Editing a nanobody against a DUF2769 domain-containing protein

An aspartate on a loop, flanked by a lysine and a glutamate, marked the site on this target, a DUF2769 domain-containing protein from Methanovulcanius yangii. The binder was a nanobody of 123 residues. All structures and binding effects described here were predicted by computation, and none was measured in a laboratory.

Target sequence: MEKFLEMQKKMEEMSPEEKSEMIAKLRGMCICPQCASYTECMKEKDELIYCATGQSECLVRMKECICDECPVKPMMGLINTSYCMQGSEKELRGL

Starting nanobody: QVQLQESGGGLVQAGGSLRLSCAASERLSSFSRMGWFRQAPGREREFLAQINWSGTYLYYAESVKDRTTISRDNAKNTVYLEMNNLNADDTGIYFCAASEGFRLRRADRVDYWGQGTQVTVSS

Folding the sequences together gives this model.
């Protein structure tokens, strides 16, 4: 089974507490605040982990994309980029 | 299964205040946004207020922002809505809402709804 799909199945089976802990872990690993595309609007709203959460609420103008450098990407089996502008991995796969 | 349970509705006199609570079955930080909507008879659900996962960003619908406060208590897994200076137009069913995404302001972006609690404002 492809790693992203395996991880999605695992998360569906998690208890509420386990899911909360996983989300907190992902937020701690997130490097989006270090990206040149991360704006003051995003910082003020405390937006993180667009790959799991979806498109930013802010107006996005891509200056660069550092998703390929993010430790979340190999951990969760992510294969897309520019999540802040495009949406989450799940949304981009049509799931 | 995520569950949201509202309480604190009922009959309120015009000019009075309401204080609603929404208890979540998960830690509040599991949701990117939590908030409140209401639905008057024969109308669509109307966004009122939202709060982000860290409690640092609050947003209110323009029509109610000068008399409304959203807040949270992480220890109790509870989000609150306080609204003052009520009038008959505030009568309706008030719903707690949560979303895994950032765009809670739209009803079609809500991932989890509470059952709703009736608020009736009498003159």
């Amino acid at each position: 089974m492809e790693k992203f799909l395996e991880m999605q199945k695992k998360m569906e089976e998690m208890s509420p507490e386990e899911k909360s802990e996983m989300i907190a872990k992902l937020r701690g690993m997130c490097i989006c605040p270090q990206c040149a595309s991360y704006t003051e609007c995003m910082k003020e709203k405390d937006e993180l982990i667009y790959c799991a959460t979806g498109q930013s609420e802010c107006l996005v103008r891509m200056k660069e994309c550092i998703c390929d450098e993010c430790p979340v990407k190999p951990m969760m089996g992510l294969i897309n980029t520019s999540y802040c502008m495009q949406g989450s991995e799940k949304e981009l796969r049509g799931l | 299964q995520v569950q949201l349970q509202e309480s604190g509705g009922g009959l309120v006199q015009a000019g009075g205040s309401l204080r609603l609570s929404c208890a979540a079955s998960e830690r509040l930080s599991s949701f990117s946004r939590m908030g409140w909507f209401r639905q008057a008879p024969g109308r669509e659900r109307e966004f009122l207020a939202q709060i982000n996962w860290s409690g640092t960003y609050l947003y209110y619908a323009e029509s109610v922002k000068d008399r409304t406060t959203i807040s949270r208590d992480n220890a109790k897994n509870t989000v609150y809505l306080e609204m003052n200076n009520l009038n008959a137009d505030d009568t309706g069913i008030y719903f707690c809402a949560a979303s895994e995404g950032f765009r809670l302001r739209r009803a079609d972006r809500v991932d989890y709804w509470g059952q709703g609690t009736q608020v009736t404002v009498s003159s």

Residues are numbered sequentially along each chain, without an antibody numbering scheme. In the starting model, the binder's CDR1 loop lay against the target's helical residues from Pro16 to Arg27. CDR2 met target Lys45 and Asp46, and CDR3 reached from target Glu47 to Glu57. Each variant was compared with the running best, which at first was the starting design.

1. Asn52Ala shortened a CDR2 residue that hydrogen-bonded to the backbone of target Lys45. Toward the target, this variant was predicted to be the stronger binder, and it became the running best. Ala52 rested against target Asp46, while binder Arg33 lost its salt bridge to target Glu57. Since the gain came despite lost polar contacts, the small methyl group probably let CDR2 settle more closely around Asp46.

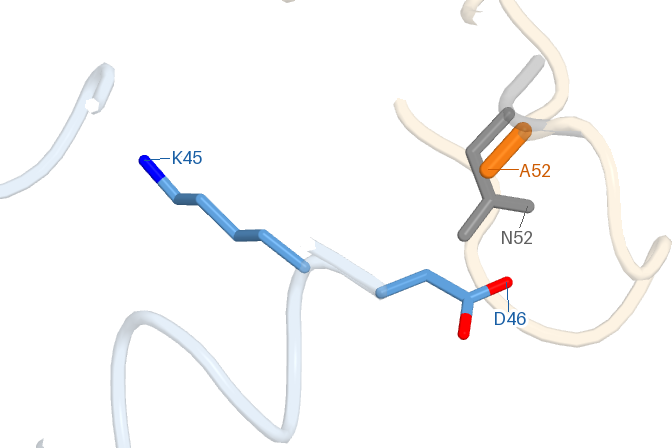
Asn52Ala beside target Lys45 and Asp46, with the old side chain in gray, the new one in orange and target residues in blue. Only one of the repeated predictions is pictured each time, with dashes for its possible hydrogen bonds; the discussion ignores those that don't recur across predictions.

2. Phe31His altered a CDR1 residue that only grazed target Arg27. With this edit, the binder was expected to bind far less avidly, and the running best stood. The variant could not be placed reliably on the target. So slight a contact does not explain the loss, but the nonpolar phenyl ring may have supported the loop in a way that polar histidine could not.

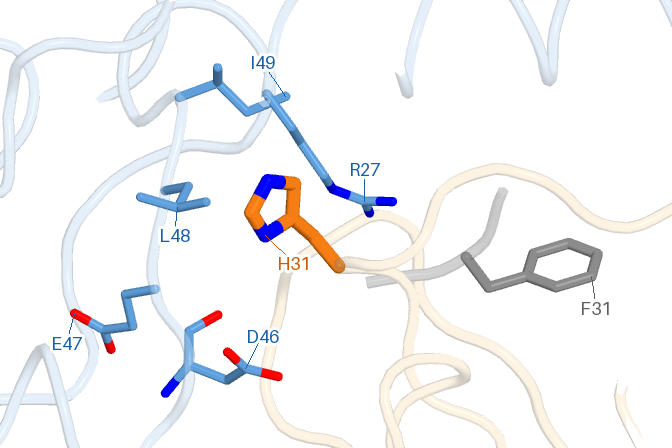
Phe31His laid onto the earlier design's pose, near target Arg27, Asp46 and Leu48.

3. Tyr112Asn replaced a CDR3 ring that lay at the edge of contact with target Lys19. Set against the running best, the variant's predicted binding was inferior, and the edit was dropped. No dependable complex emerged. The contacts offered little explanation, although an aromatic ring at the base of CDR3 can help to brace that loop.

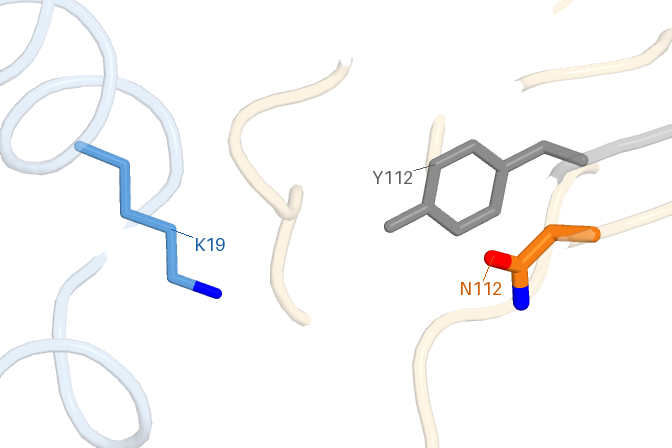
Tyr112Asn with target Lys19.

4. Ser54Asp changed a CDR2 residue that hydrogen-bonded to target Asp46 through both its backbone and its side chain. Under this edit, predicted affinity moved sharply downward, and serine was retained. The variant's position on the target was uncertain. A short hydroxyl suits a neighboring carboxylate, and the bulkier aspartate probably could not reproduce that fit, quite apart from its like charge.

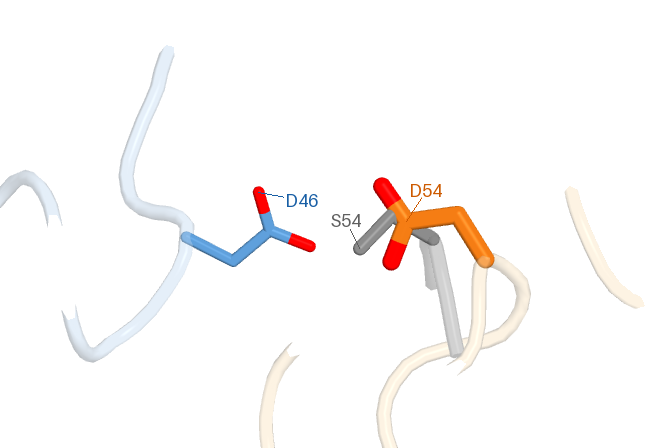
Ser54Asp laid onto the earlier design's pose, beside target Asp46.

5. Ser30Thr added a methyl group to a CDR1 residue that hydrogen-bonded to target Ser20. The edit seemed to enhance modelled affinity, and it joined Asn52Ala in the running best. Thr30 gave up the hydrogen bond and leaned on target Lys19, while binder Glu26 regained the salt bridge to that lysine seen in the starting model. The branched side chain may have fitted the lysine's hydrocarbon stem and steadied the loop against the helix.

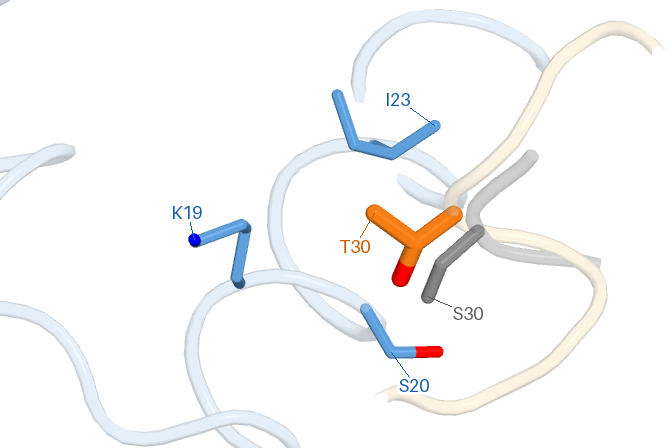
Ser30Thr among target Lys19, Ser20 and Ile23.

6. Ser54Asn put a neutral amide in place of the CDR2 serine hydrogen-bonded to target Asp46. Built from the running best, this variant was predicted to be much the weaker binder and was discarded. It yielded no trustworthy pose. Because asparagine fared badly as aspartate had, charge alone could not account for both results, and serine's small size and hydroxyl geometry were the likelier requirements.

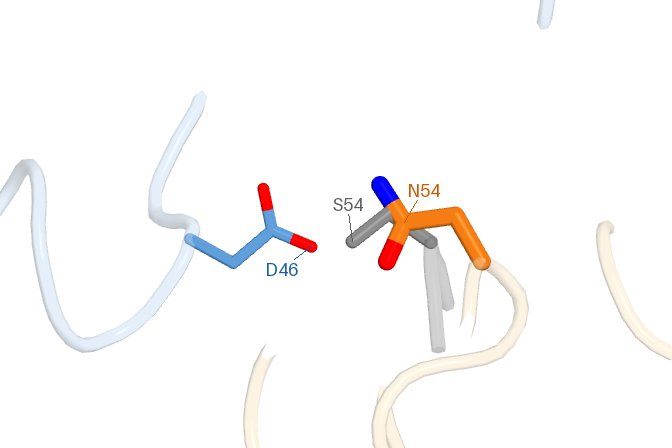
Ser54Asn laid onto the earlier design's pose, beside target Asp46.

7. Tyr57His exchanged the CDR2 ring that lay against target Lys45 for a smaller one. With histidine there, the binder was expected to hold the target far less avidly, so tyrosine stayed. The model did not settle on a binding arrangement. Tyrosine's broad, electron-rich face is a good partner for lysine, and histidine probably covered that side chain less well.

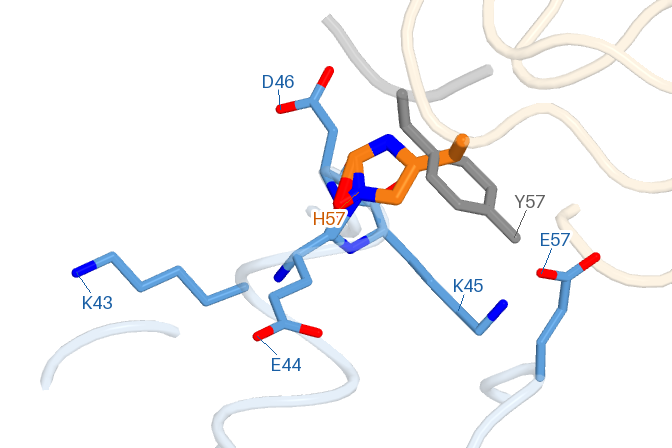
Tyr57His near target Glu44, Lys45 and Asp46.

8. Phe31Thr removed the CDR1 ring that brushed target Arg27. Compared with the running best, its computed binding was far inferior, and the edit was not kept. Its placement on the target was unreliable. As with histidine, the direct contact was too slight to explain the result, which again suggested a structural role for the nonpolar ring.

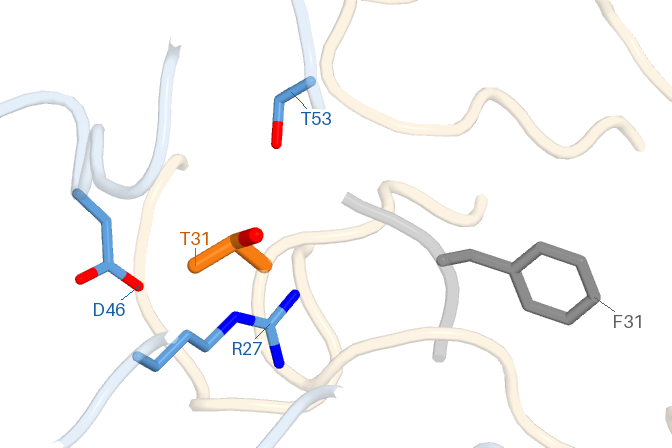
Phe31Thr laid onto the earlier design's pose, near target Arg27, Asp46 and Thr53.

9. Trp53Leu replaced a CDR2 residue that pressed against target Arg27, Asp46 and Leu48 and hydrogen-bonded to the backbone and side chain of Asp46. Predicted affinity fell steeply, leaving the running best unchanged. Leu53 touched only target Arg27, and binder Ser29 lost its backbone hydrogen bond to that arginine. Leucine apparently lacked the reach to span helix and loop, and it has no counterpart to the indole NH donor.

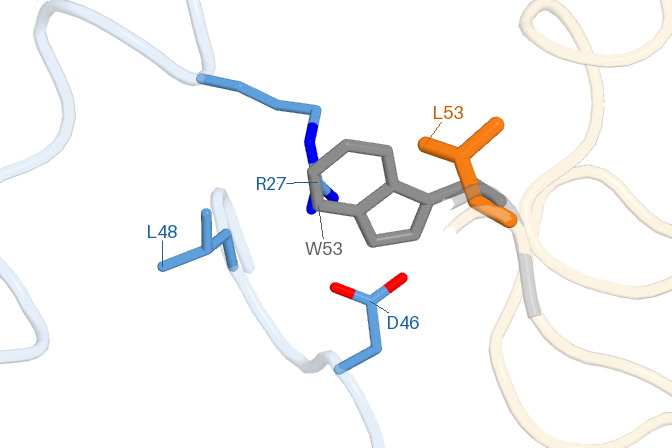
Trp53Leu with target Arg27, Asp46 and Leu48.

10. Glu26Arg reversed the charge of a CDR1 residue that rested on target Pro16 and formed a salt bridge with target Lys19. The edit seemed to diminish modelled affinity greatly and was set aside. Arg26 placed a positive charge near Lys19, and binder Thr30 shifted from that lysine to target Ser20 and Ile23. Turning attraction into repulsion probably displaced this part of the loop.

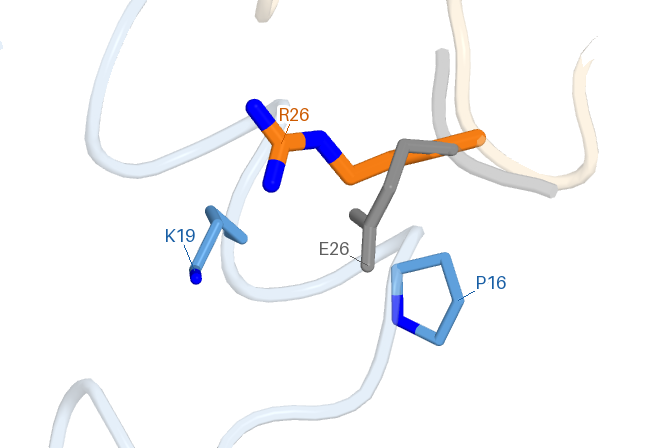
Glu26Arg beside target Pro16 and Lys19.

11. Ser29Gly stripped the side chain from a CDR1 residue whose backbone hydrogen-bonded to target Arg27. This variant was predicted to be a far weaker binder than the running best, which kept its serine. No convincing pose was found. Glycine has the same backbone bonding groups, so the likely cost was added flexibility in a loop that had to present them precisely.

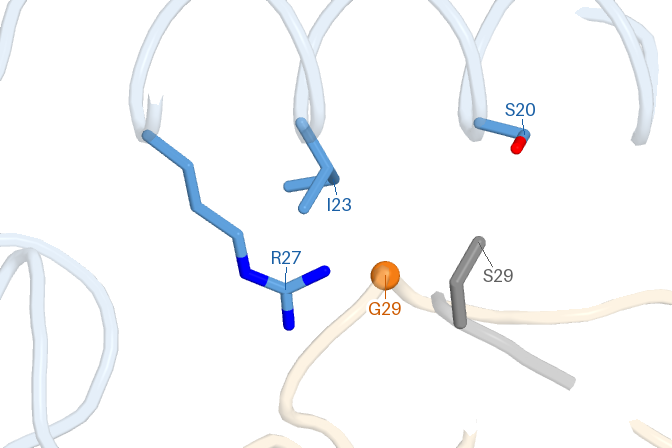
Ser29Gly laid onto the earlier design's pose, near target Ser20, Ile23 and Arg27.

12. Arg33Lys conserved the charge of a CDR1 residue that hydrogen-bonded to the backbone of target Lys45. With lysine, the binder was expected to bind much less avidly, and the edit went no further. The modelled complex was too uncertain to interpret. Positive charge alone appeared insufficient, perhaps because the bond depended on arginine's longer reach and flat guanidinium group.

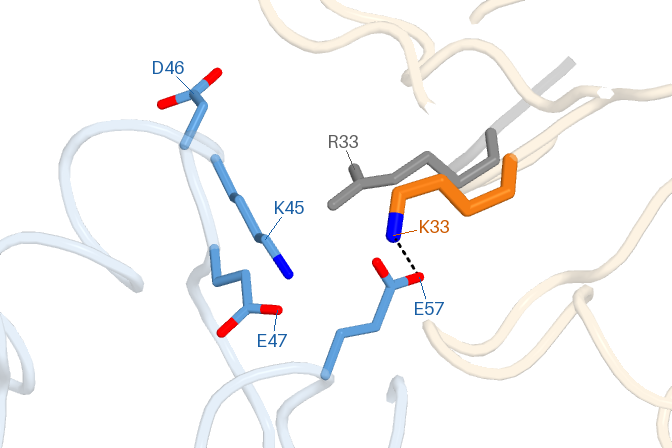
Arg33Lys near target Lys45, Asp46, Glu47 and Glu57.

13. Arg103Gln neutralized a CDR3 residue that hydrogen-bonded to target Gln55 and the backbone of Ser56, and lay against target Glu57. Set against the running best, its predicted binding was superior, and it was carried forward with Asn52Ala/Ser30Thr. Gln103 kept only the contact with Glu57. The contacts did not explain the gain, though a shorter, neutral side chain may have been easier to accommodate close to binder Arg105.

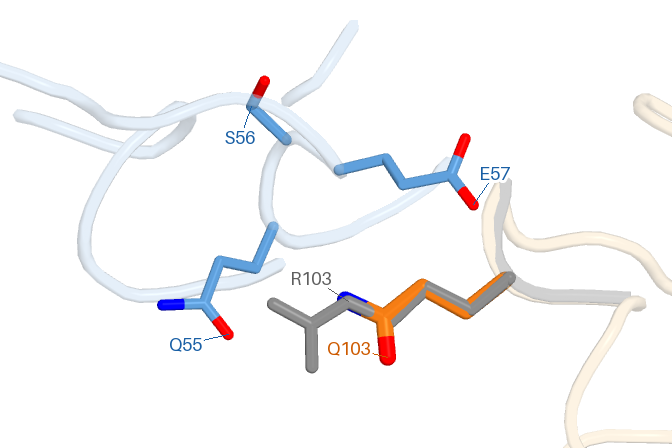
Arg103Gln with target Gln55, Ser56 and Glu57.

14. Glu100Asp shortened a CDR3 acid that made only glancing contact with target Thr53. Under this edit, computed affinity moved downward, and glutamate was retained. Asp100 was just as marginal to Thr53, so the interface showed no clear cause. The longer side chain may have served the shape of CDR3 itself.

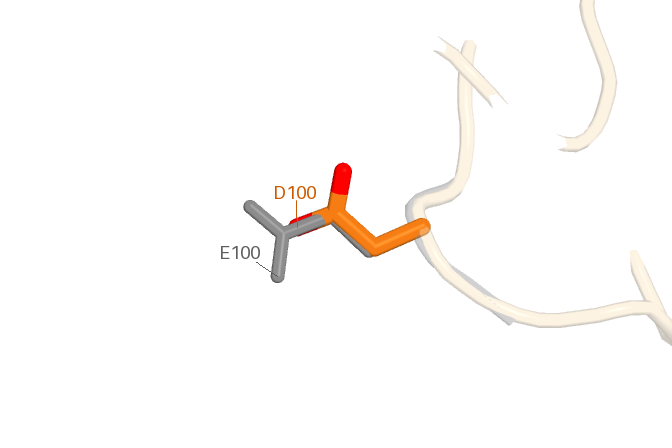
Glu100Asp, with no target residue close enough to be drawn.

15. Phe102Arg introduced a charge where a CDR3 ring nestled among target Glu47, Tyr50, Thr53 and Gly54. The edit seemed to cut modelled affinity severely and was rejected. The variant had no well-defined place on the target. Although Glu47 offered an opposite charge, this patch probably favored a flat, nonpolar ring over a flexible side chain that is costly to remove from water.

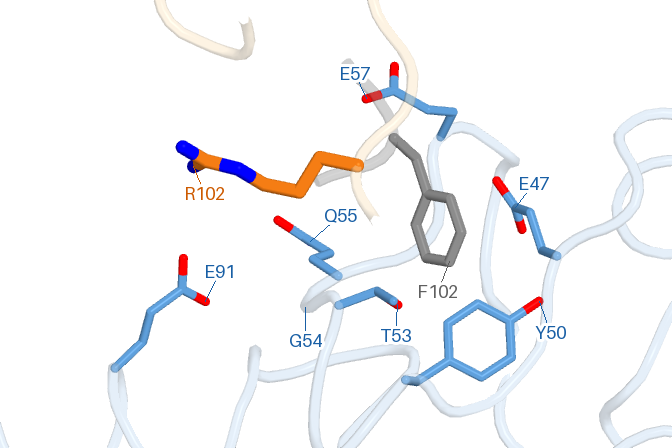
Phe102Arg among target Glu47, Tyr50, Thr53 and Gly54.

16. Arg27Asp reversed the charge of the binder's own Arg27, a CDR1 residue lying against target Ser20. Toward the target, the variant was predicted to be by far the weaker binder, and the running best stood. Asp27 still touched Ser20, so that contact did not explain the loss. An acid may have been unwelcome near target Glu17, with which the arginine had formed a salt bridge in the starting model.

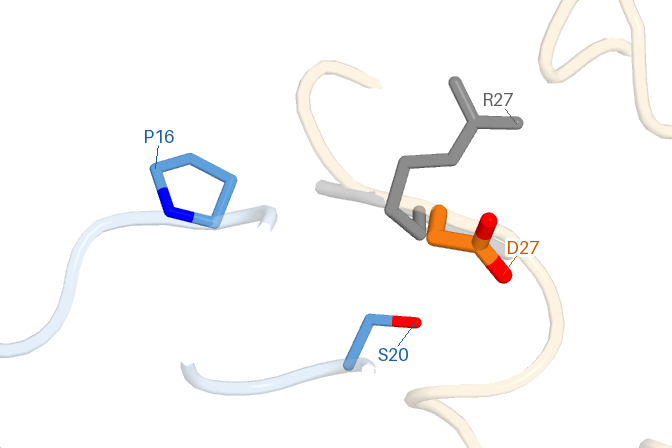
Arg27Asp in the binder, beside target Pro16 and Ser20.

17. Trp53Leu was tried again, now with Gln103 present, at the CDR2 residue that contacted target Arg27 and Leu48 and hydrogen-bonded to target Asp46. The binder was expected to bind far less avidly, and tryptophan stayed. Leu53 again kept only target Arg27, and binder Ser29 traded its backbone hydrogen bond to that residue for a hydrogen bond to target Ser20. The repeat suggested that tryptophan both gripped the target loop and helped to position CDR1.

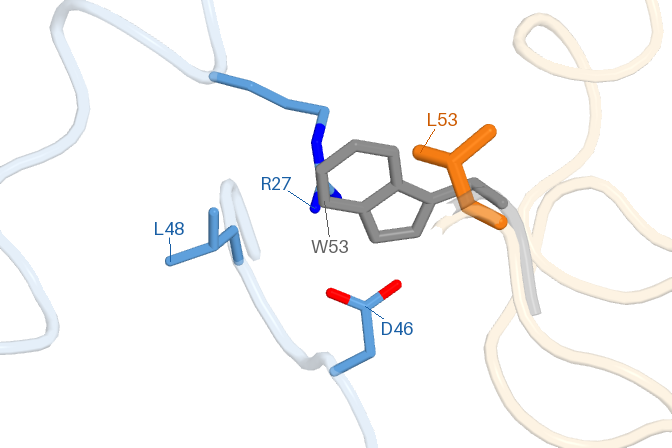
Trp53Leu in the design carrying Gln103, with target Arg27, Asp46 and Leu48.

18. Phe31Tyr added a hydroxyl to the CDR1 ring that skimmed target Arg27. Against the running best, its predicted binding was far inferior, and the edit was dropped. No reliable pose resulted. Histidine, threonine and tyrosine differ in size but all bring a polar group, so phenylalanine may have occupied a snug, nonpolar space that tolerated none of them.

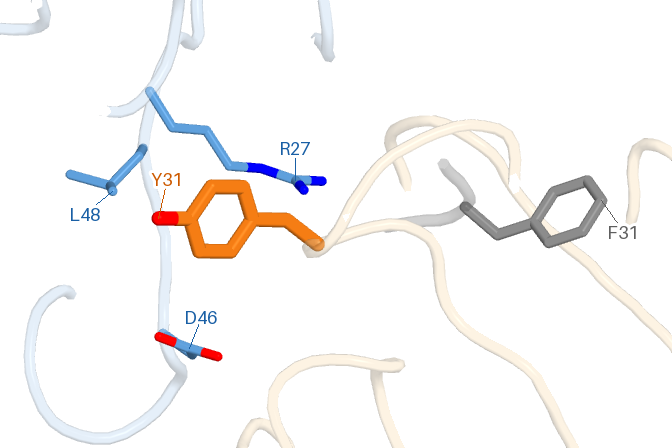
Phe31Tyr laid onto the earlier design's pose, near target Arg27, Asp46 and Leu48.

19. Tyr57Ile substituted a branched aliphatic side chain for the CDR2 ring resting on target Lys45. Predicted affinity dropped sharply, and the running best was unchanged. The variant could not be positioned with confidence. Taken with the histidine result, this suggested that neither a small ring nor hydrophobic bulk could replace tyrosine's broad face against the lysine.

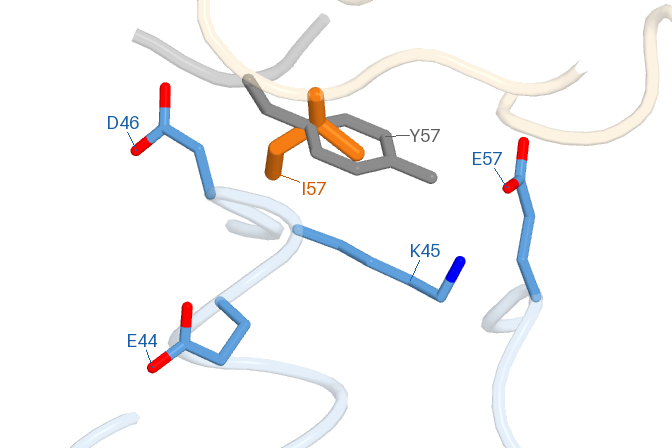
Tyr57Ile near target Glu44, Lys45, Asp46 and Glu57.

The best design overall was Ser30Thr/Asn52Ala/Arg103Gln. It was predicted to bind far better than the starting nanobody, and its interface was modelled with confidence.

Final nanobody: QVQLQESGGGLVQAGGSLRLSCAASERLSTFSRMGWFRQAPGREREFLAQIAWSGTYLYYAESVKDRTTISRDNAKNTVYLEMNNLNADDTGIYFCAASEGFQLRRADRVDYWGQGTQVTVSS

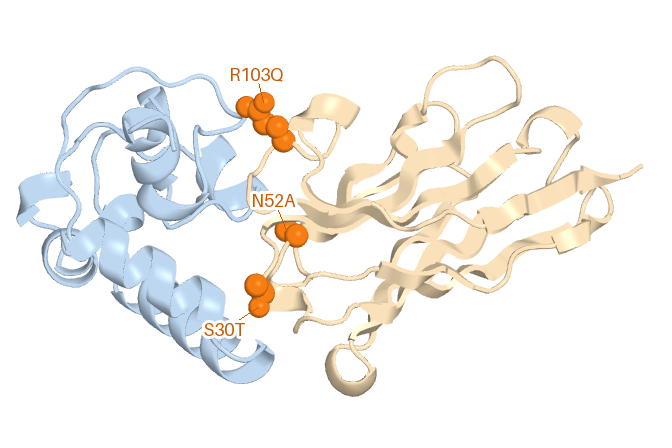
The whole final complex, with the target in pale blue, the binder in pale orange and the side chains that differ from the start as orange spheres.

The predictions favored a close fit around target Lys45 and Asp46. In the binder, this meant a small alanine at 52, a tryptophan at 53 reaching across to target Arg27 and Leu48, and a serine at 54 hydrogen-bonding to Asp46. Binder Tyr57 covered Lys45, and binder Arg33 bonded to its backbone.

Along the target's helix, the predictions favored an acid at binder position 26 and threonine at 30, both facing target Lys19, together with arginine at 27 and serine at 29. In CDR3 they favored phenylalanine at 102 against the patch around target Tyr50, and glutamine over arginine at 103. Binder Arg105 formed a salt bridge with target Glu57 while lying near the like charge of Lys45, but it was never varied.

The edits to avoid, by these predictions, were charge reversals at binder positions 26 and 27, a larger side chain at 54, glycine at 29, lysine at 33, and loss of the large aromatic rings at 53, 57 and 102. Binder Phe31, Glu100 and Tyr112 were also best left alone, although they scarcely met the target. Each predicted gain gave up a hydrogen bond at the edited residue, which suggested that fit mattered more at those positions than an additional polar contact.